Engineer: The target is a Rieske domain-containing protein.

Target sequence: MNTEIEPIHIGQEDDIEVGSVENFEHEEIDYAIFRLESGFFATQGHCVCADQTFLSESNVEGEELECASCGNTFSIVSGDPTSDLELPPLRIYEIYEEEGEIYLNL

Starting antibody Fv: VH: EVQLQQSGAELVRPGALVKLSCKASGFTIKHLNMHWVKQRPEQGLEWIGWIFALTGRTIYDPRFRGKASITADTSSNTAYLQLSSLTSEDAAVYYCATIVRKEYEALDYWGQGTTLTVSA VL: DIQMTQSPSSLFASLGGKVTITCKASQDVNRWLAWFQHKPGKGPRLLIHYASKLAPGIPSRFSGSGSGRDYSFSISNLEPEDIATYYCLQDYTRETFGGGTKLEIK

Predicted complex (target, then binder):
């Protein structure tokens, strides 16, 4: 018997403007959904800093996010820290697009 | 039957290249992240990275960039781990893993492991 | 990366007894903590996710608890099949494992 894998639907691609980020909650877990010129990206919803600030509140520039609380920066694409290299990398999730809809892949 | 079946043990020389495989049965890897994990004796488990099989996008732990290359072939339902410039540090058991049941949000399916030995 | 300090590295116990294993994270992981059982020749088996939730098919004699940086895992009514190495894994950020605990039953 095959195990069915149900897609996690985020919304439509037009719901997020290029250069912006939105919070997405699924089963009480927060994710940060970024739309960049190059496509859609997802990270863990909270920063690794002590405040664990929502990353959906980040300043987005190019492929970098800047945490609204601690000011540290990370690559949206890889999750790697870019300002303080000792910080833990962010957990990255895949987003894919089908027929104008976007889905979260865990 | 749902399983991840990994390729057999490998004995290789230092400096060589090896490619390990992980074939899924009972589910399709197309919309999954396929993870690889390294285990050395007395060293525990180390996460290497994942590939999203549909797009081929990869994420690696910095310690494995330049060492590991993860690929996938959706038509054969198989993920691969390639290791280059092998040294004794690469001798380990390698596991593939994934999250099949999304409500757990944890690696719930693992392969049986592939032992890699690097001989002098 | 978030360091996971798992204790003890090995332990002995009696059939029918109880053991407790701990993991301490270098920073708050918000209950994103899983426990795995590992036996030679097999892949790890998920026992507990989100600090305390049992995976399907796992007996209730396995349990987990904790929050913040401090997590515990217990096995009660020990059986011979419980001889294994146990690992914690945080996946709040990019995944990191604890060092493992080898359980022997005499």
């Amino acid at each position: 018997m095959n195990t069915e894998i149900e897609p996690i639907h985020i919304g439509q691609e037009d719901d997020i403007e290029v250069g912006s980020v939105e919070n997405f909650e699924h089963e009480e877990i927060d994710y940060a959904i970024f739309r960049l010129e190059s496509g859609f990206f997802a990270t863990q919803g909270h920063c690794v800093c002590a405040d664990q600030t929502f990353l959906s509140e980040s300043n987005v520039e190019g492929e970098e996010l800047e945490c609204a609380s601690c000011g540290n920066t990370f690559s949206i694409v890889s999750g790697d820290p870019t300002s303080d290299l000792e910080l833990p990398p962010l957990r990255i999730y895949e987003i894919y697009e089908e027929e104008g809809e976007i889905y979260l892949n865990l | 039957e749902v399983q991840l079946q990994q390729s057999g043990a490998e004995l290789v020389r230092p400096g060589a290249l090896v490619k390990l495989s992980c074939k899924a049965s009972g589910f399709t890897i197309k919309h999954l992240n396929m993870h690889w994990v390294k285990q050395r004796p007395e060293q525990g488990l180390e996460w290497i990275g994942w590939i999203f099989a549909l797009t081929g996008r990869t994420i690696y732990d910095p310690r494995f960039r330049g060492k590991a290359s993860i690929t996938a072939d959706t038509s054969s339902n198989t993920a691969y781990l390639q290791l280059s410039s092998l040294t004794s540090e690469d001798a380990a058991v390698y596991y593939c893993a994934t999250i099949v049941r999304k409500e757990y949000e944890a690696l719930d399916y693992w392969g049986q492991g592939t032992t890699l030995t690097v001989s002098a | 990366d978030i360091q996971m300090t798992q204790s003890p590295s090995s332990l002995f116990a009696s059939l029918g007894g109880k053991v407790t294993i701990t993991c301490k994270a270098s920073q708050d992981v918000n209950r994103w903590l899983a426990w795995f059982q590992h036996k030679p020749g097999k892949g790890p088996r998920l026992l507990i996710h989100y600090a305390s939730k049992l995976a399907p098919g796992i007996p209730s004699r396995f349990s987990g608890s904790g929050s913040g940086r401090d997590y515990s895992f217990s096995i009660s009514n020990l059986e011979p099949e419980d001889i294994a190495t146990y690992y914690c894994l945080q996946d709040y950020t990019r995944e990191t494992f604890g060092g493992g605990t080898k359980l022997e039953i005499k």

Analyst: Every structure and every effect on binding here comes from computation, not experiment.

Engineer: Take H: and L: as the heavy and light chains, each numbered sequentially, with target residues unprefixed. What do H:E105D and L:R94L do together?

Analyst: The design scores level with the parent, which stays. In CDR-H3, H:E105 rests against I29 and L106, while the shorter aspartate finds no lasting contact. In CDR-L3, leucine gives up the arginine's salt bridge to D80 and its hydrogen bonds to the S78 and P89 backbones. The pose shifts, and new contacts, including a salt bridge from H:K30 to E98, may compensate.

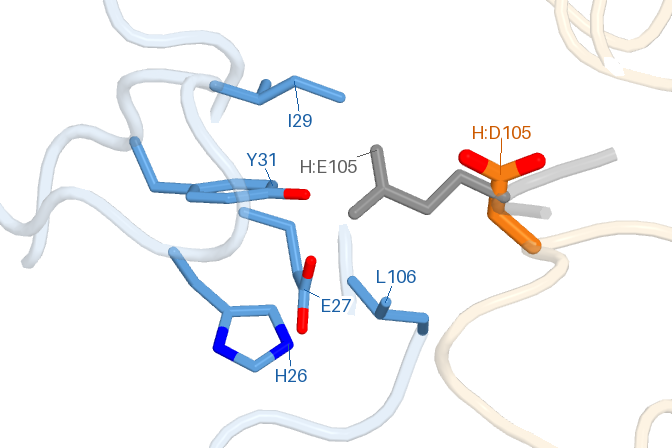
H:E105D near I29 and L106, with the old side chain gray, the new one orange and target residues blue. Each close-up shows one of several predicted models, with close polar atoms joined by dashes; only those that persist from model to model count as bonds in the text.

Engineer: What about H:I59N with L:Y92F?

Analyst: The prediction is essentially unchanged, so neither is kept. Asparagine in CDR-H2 lies against I92, as isoleucine does. Phenylalanine lacks the tyrosine's hydroxyl and loses the hydrogen bond to the C47 backbone, but it touches H46, V48 and Q52, and its backbone bonds to Q44.

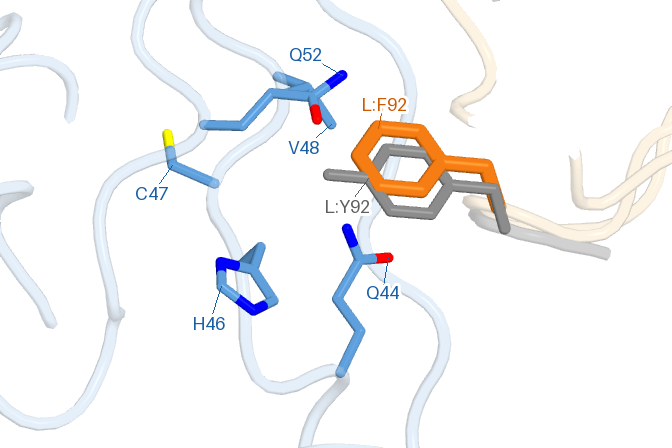
L:Y92F with Q44, H46, C47, V48 and Q52.

Engineer: And L:Y92F alone?

Analyst: The predicted effect is neutral, and the parent stands. The ring again sits against V48 and Q52, with the backbone bond to Q44. Those contacts appear to make up for the hydroxyl.

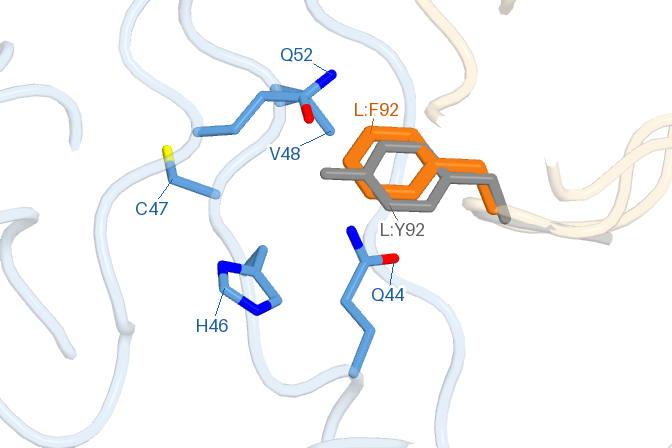
L:Y92F on its own, near Q44, C47, V48 and Q52.

Engineer: How does H:E105M fare?

Analyst: It comes out even and is not adopted. Methionine keeps the contact with I29 and loses L106. An uncharged chain of similar length does as well as glutamate, so the charge seems dispensable here.

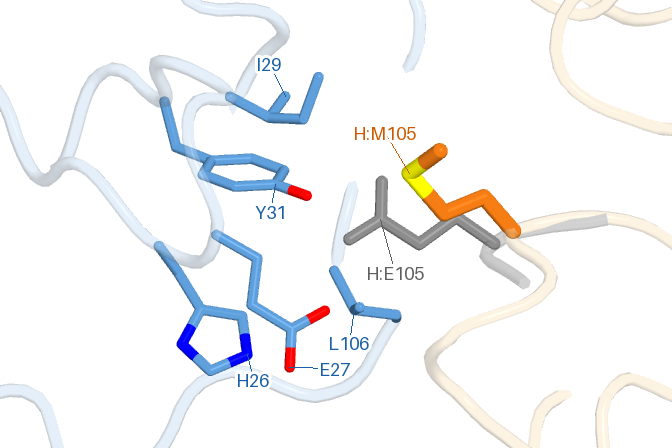
H:E105M near I29 and L106.

Engineer: What happens with H:H31G, in CDR-H1?

Analyst: It scores below the parent and is dropped. Histidine leans on Y96 and hydrogen-bonds to E98. Glycine has no side chain for either job and makes the loop more flexible, which may explain the loss, though the variant has no reliable pose to inspect.

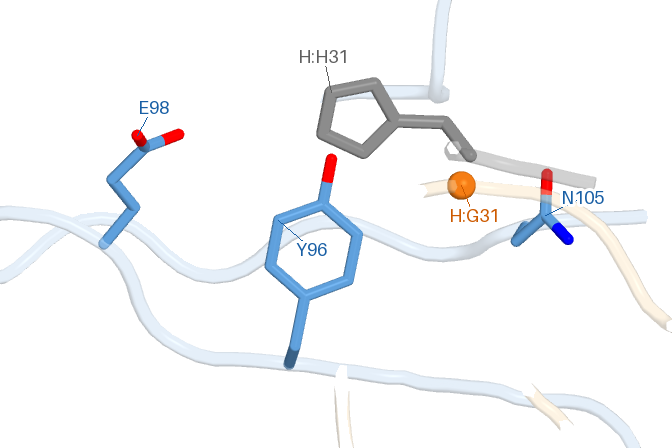
H:H31G with Y96, E98 and N105.

Engineer: And H:H31N together with L:T93I?

Analyst: That comes out behind in the prediction, so the parent remains. Asparagine replaces the ring beside Y96, and isoleucine adds bulk where the CDR-L3 threonine meets V48 and P88. The pose is uncertain, and either edit could be responsible.

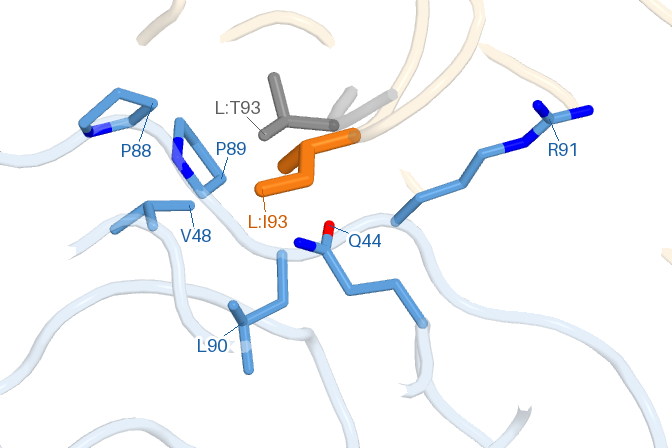
L:T93I laid onto the parent's pose, near V48, P88 and P89.

Engineer: What do H:F52R and H:E103F give?

Analyst: The predicted effect is strongly negative, and both are discarded. H:F52 in CDR-H2 lies across E94, Y96 and N105 on the target's strands, whereas H:E103 only grazes E27. Losing that aromatic face is a plausible cause, but the edits are not separated and no trustworthy pose emerges.

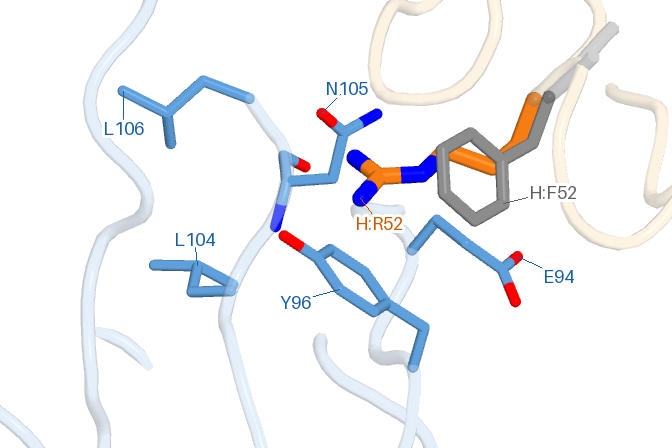
H:F52R laid onto the parent's pose, beside E94, Y96 and N105.

Engineer: How about H:R101D with L:D91T?

Analyst: This scores above the parent and becomes the new one. H:101, in CDR-H3, has no stable target contact before or after. In CDR-L3, threonine keeps the aspartate's backbone bond and packing with the target's R91 but gives up the salt bridge. H:V100 also loses I5, and H:E105 loses L106, so the contacts don't explain the gain. Removing a positive charge might help, but neither edit is tested alone.

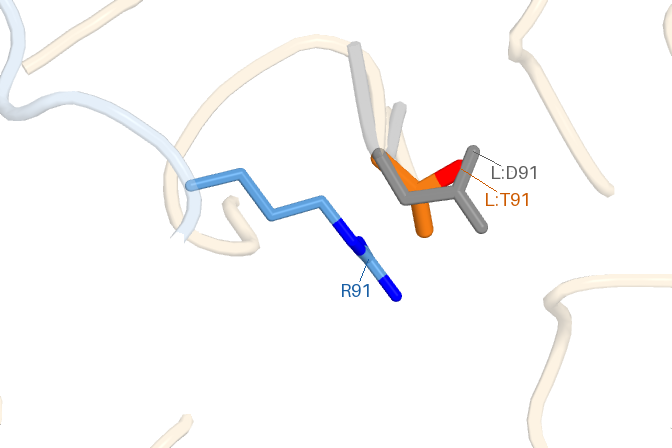
L:D91T beside the target's R91.

Engineer: On that parent, what does H:H31K do?

Analyst: It comes out ahead in the prediction and is carried forward. In this parent, histidine only brushes E4, I5, Y96 and N105. Lysine lays its chain along Y96 and forms a salt bridge with E98, and H:T55 gains a hydrogen bond to E94. Length and positive charge seem to suit this acidic patch, consistent with glycine faring worse.

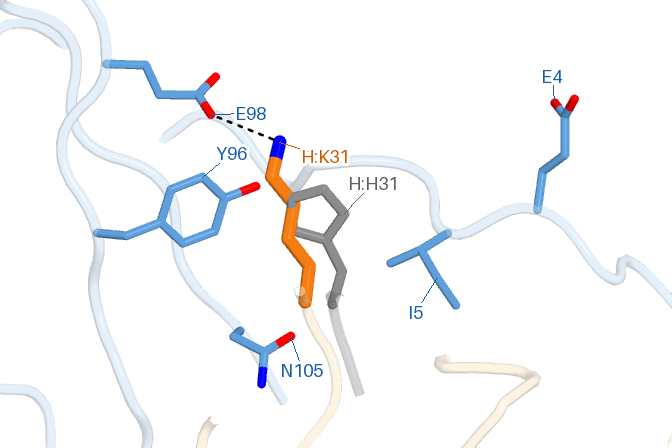
H:H31K with E4, I5, Y96, E98 and N105.

Engineer: What about H:F52Y with L:Y92F?

Analyst: The design scores far below the parent and is set aside, without a dependable pose. One edit adds a hydroxyl to the ring against E94, Y96 and N105, and the other removes the hydroxyl by C47. Since L:Y92F is neutral in the starting design, crowding at H:52 is the likelier cause, though that remains an inference.

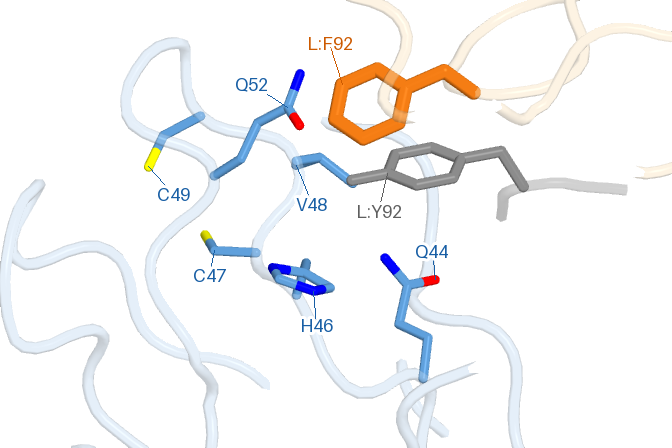
L:Y92F near Q44, H46, C47, V48 and Q52.

Engineer: And L:R94Y?

Analyst: It falls far behind in the prediction and is not kept. Tyrosine hydrogen-bonds to D80 and the S78 backbone, but the salt bridge and the hold on P89 disappear. The pose shifts, parting H:R65 from D80 and H:W50 from I92. The earlier leucine design loses these too and stays level, with another parent and a second edit, so the lost contacts are not a full explanation.

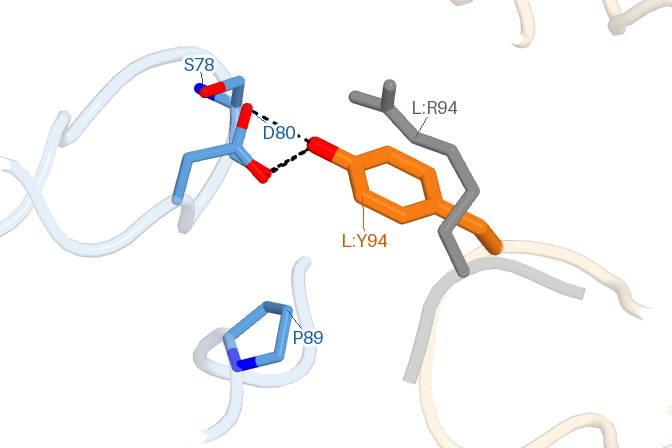
L:R94Y with S78, D80 and P89, the old binder laid onto the new pose.

Engineer: What does L:T93S do?

Analyst: Its predicted effect is large and negative, so threonine stays. Serine leaves V48 and P88 to touch P89 and bond to its backbone. Hydrogen bonds from L:Q27 to V48, L:N30 to Q52 and H:N33 to N105 vanish. Threonine's methyl group probably helps seat the loop.

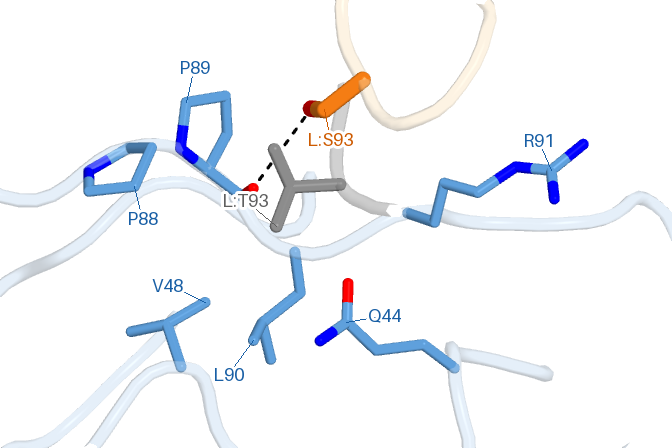
L:T93S among V48, P88 and P89.

Engineer: And L:T93D with L:E95F?

Analyst: This scores far below the parent, and neither edit is retained. Aspartate trades V48 and P88 for P89 and ends up near the like-charged D80. Phenylalanine loses the glutamate's salt bridge to R91 without a steady replacement, and the pose moves. Both changes look electrostatically unfavorable, but their shares are unknown.

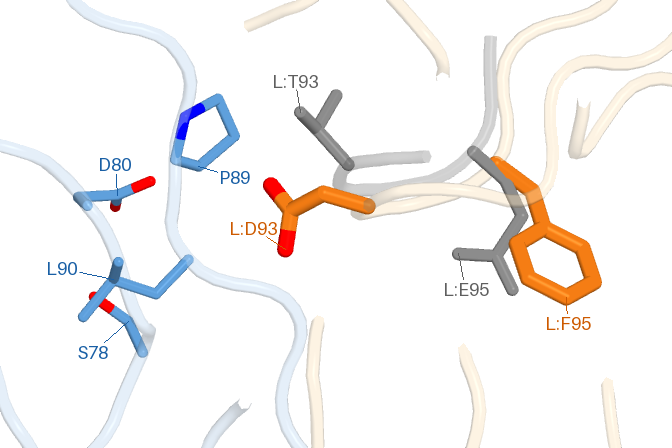
L:T93D and L:E95F with S78, D80, P89 and L90, the old binder laid onto the new pose.

Engineer: How do H:Y104V and L:T91S fare?

Analyst: They come out far behind in the prediction, leaving the parent in place. In this parent, L:T91 packs against R91 and hydrogen-bonds to it through side chain and backbone, whereas serine keeps only the backbone bond. H:104 has no persistent target contact either way, but tyrosine may support CDR-H3, since neighboring H:K102 and H:E105 lose hydrogen bonds to N105 and Y31. Either edit could matter.

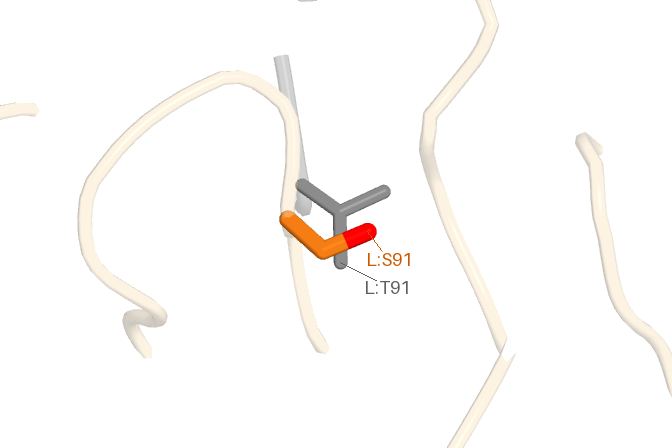
L:T91S, the old binder laid onto the new pose, with no target residue close enough to be drawn.

Engineer: What about H:K102P?

Analyst: It ties with the parent in the prediction, and lysine is retained. Proline loses the hydrogen bond to N105 but still rests on L106, while H:W50 gains contact with E94. CDR-H3 apparently tolerates a rigid, uncharged residue here.

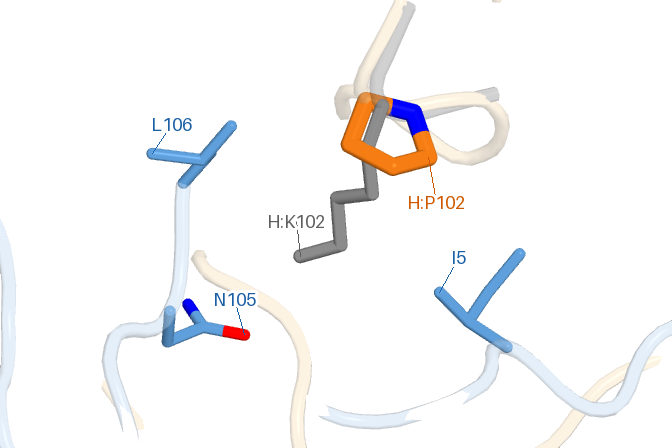
H:K102P near I5, N105 and L106.

Engineer: And H:L54K with L:W32E?

Analyst: The design scores far above the parent and replaces it. In CDR-H2, leucine packs against Y96, while lysine only skims Y96 and E98. In CDR-L1, glutamate touches I29, as tryptophan does. Elsewhere, the H:G26 and H:T28 backbones gain hydrogen bonds to the target's N-terminal N2 and T3, although H:T55 and H:R57 lose some contact with E94. That backbone pairing, or more positive charge near E98, may help, but the local contacts hardly explain so large a gain, and neither edit can take the credit alone.

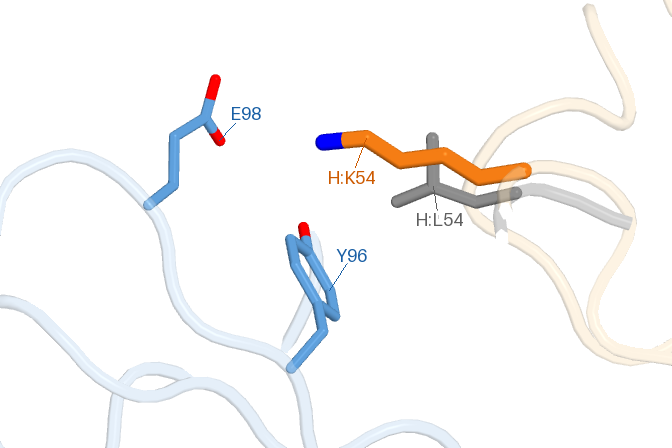
H:L54K near Y96 and E98.

Engineer: Which design is best overall?

Analyst: That one, carrying H:H31K, H:L54K, H:R101D, L:W32E and L:D91T. It scores far above the start, with a confidently predicted interface.

Final sequence: VH: EVQLQQSGAELVRPGALVKLSCKASGFTIKKLNMHWVKQRPEQGLEWIGWIFAKTGRTIYDPRFRGKASITADTSSNTAYLQLSSLTSEDAAVYYCATIVDKEYEALDYWGQGTTLTVSA VL: DIQMTQSPSSLFASLGGKVTITCKASQDVNRELAWFQHKPGKGPRLLIHYASKLAPGIPSRFSGSGSGRDYSFSISNLEPEDIATYYCLQTYTRETFGGGTKLEIK

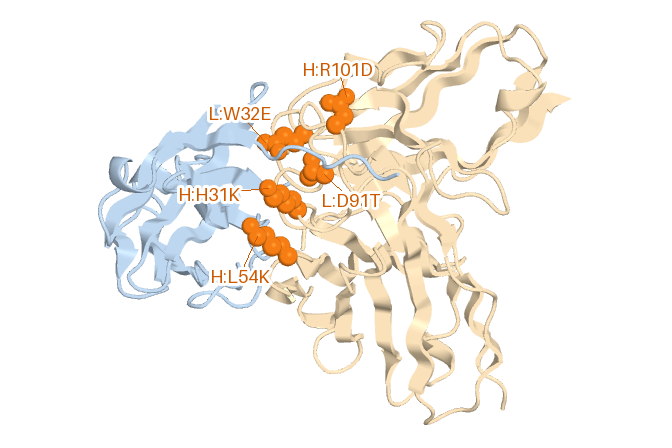
The whole final complex, with the target pale blue, the binder pale orange and side chains that differ from the start as orange spheres.

Engineer: What does this target want from a binder?

Analyst: On the heavy chain, the predictions favor a long, positive side chain at H:31, lying on Y96 and pairing with E98 and E4. Phenylalanine is the safest choice at H:52, over E94 and Y96, since both designs replacing it fall far behind. The final model also has H:W50 on I92, H:R57 paired with E94, and the CDR-H1 backbone bonded to N2 and T3.

On the light chain, they favor threonine at L:93 against V48, arginine over tyrosine at L:94 beside P89, and an aromatic ring at L:92. Threonine at L:91 and glutamate at L:95 hold R91. H:R101D with L:D91T, and H:L54K with L:W32E, are supported only as pairs, while H:59, H:102 and H:105 look more tolerant.

The predictions argue against stripping the H:31 side chain or shrinking L:93 to serine and, less certainly, against putting an acid near D80 or removing the acid that pairs with R91.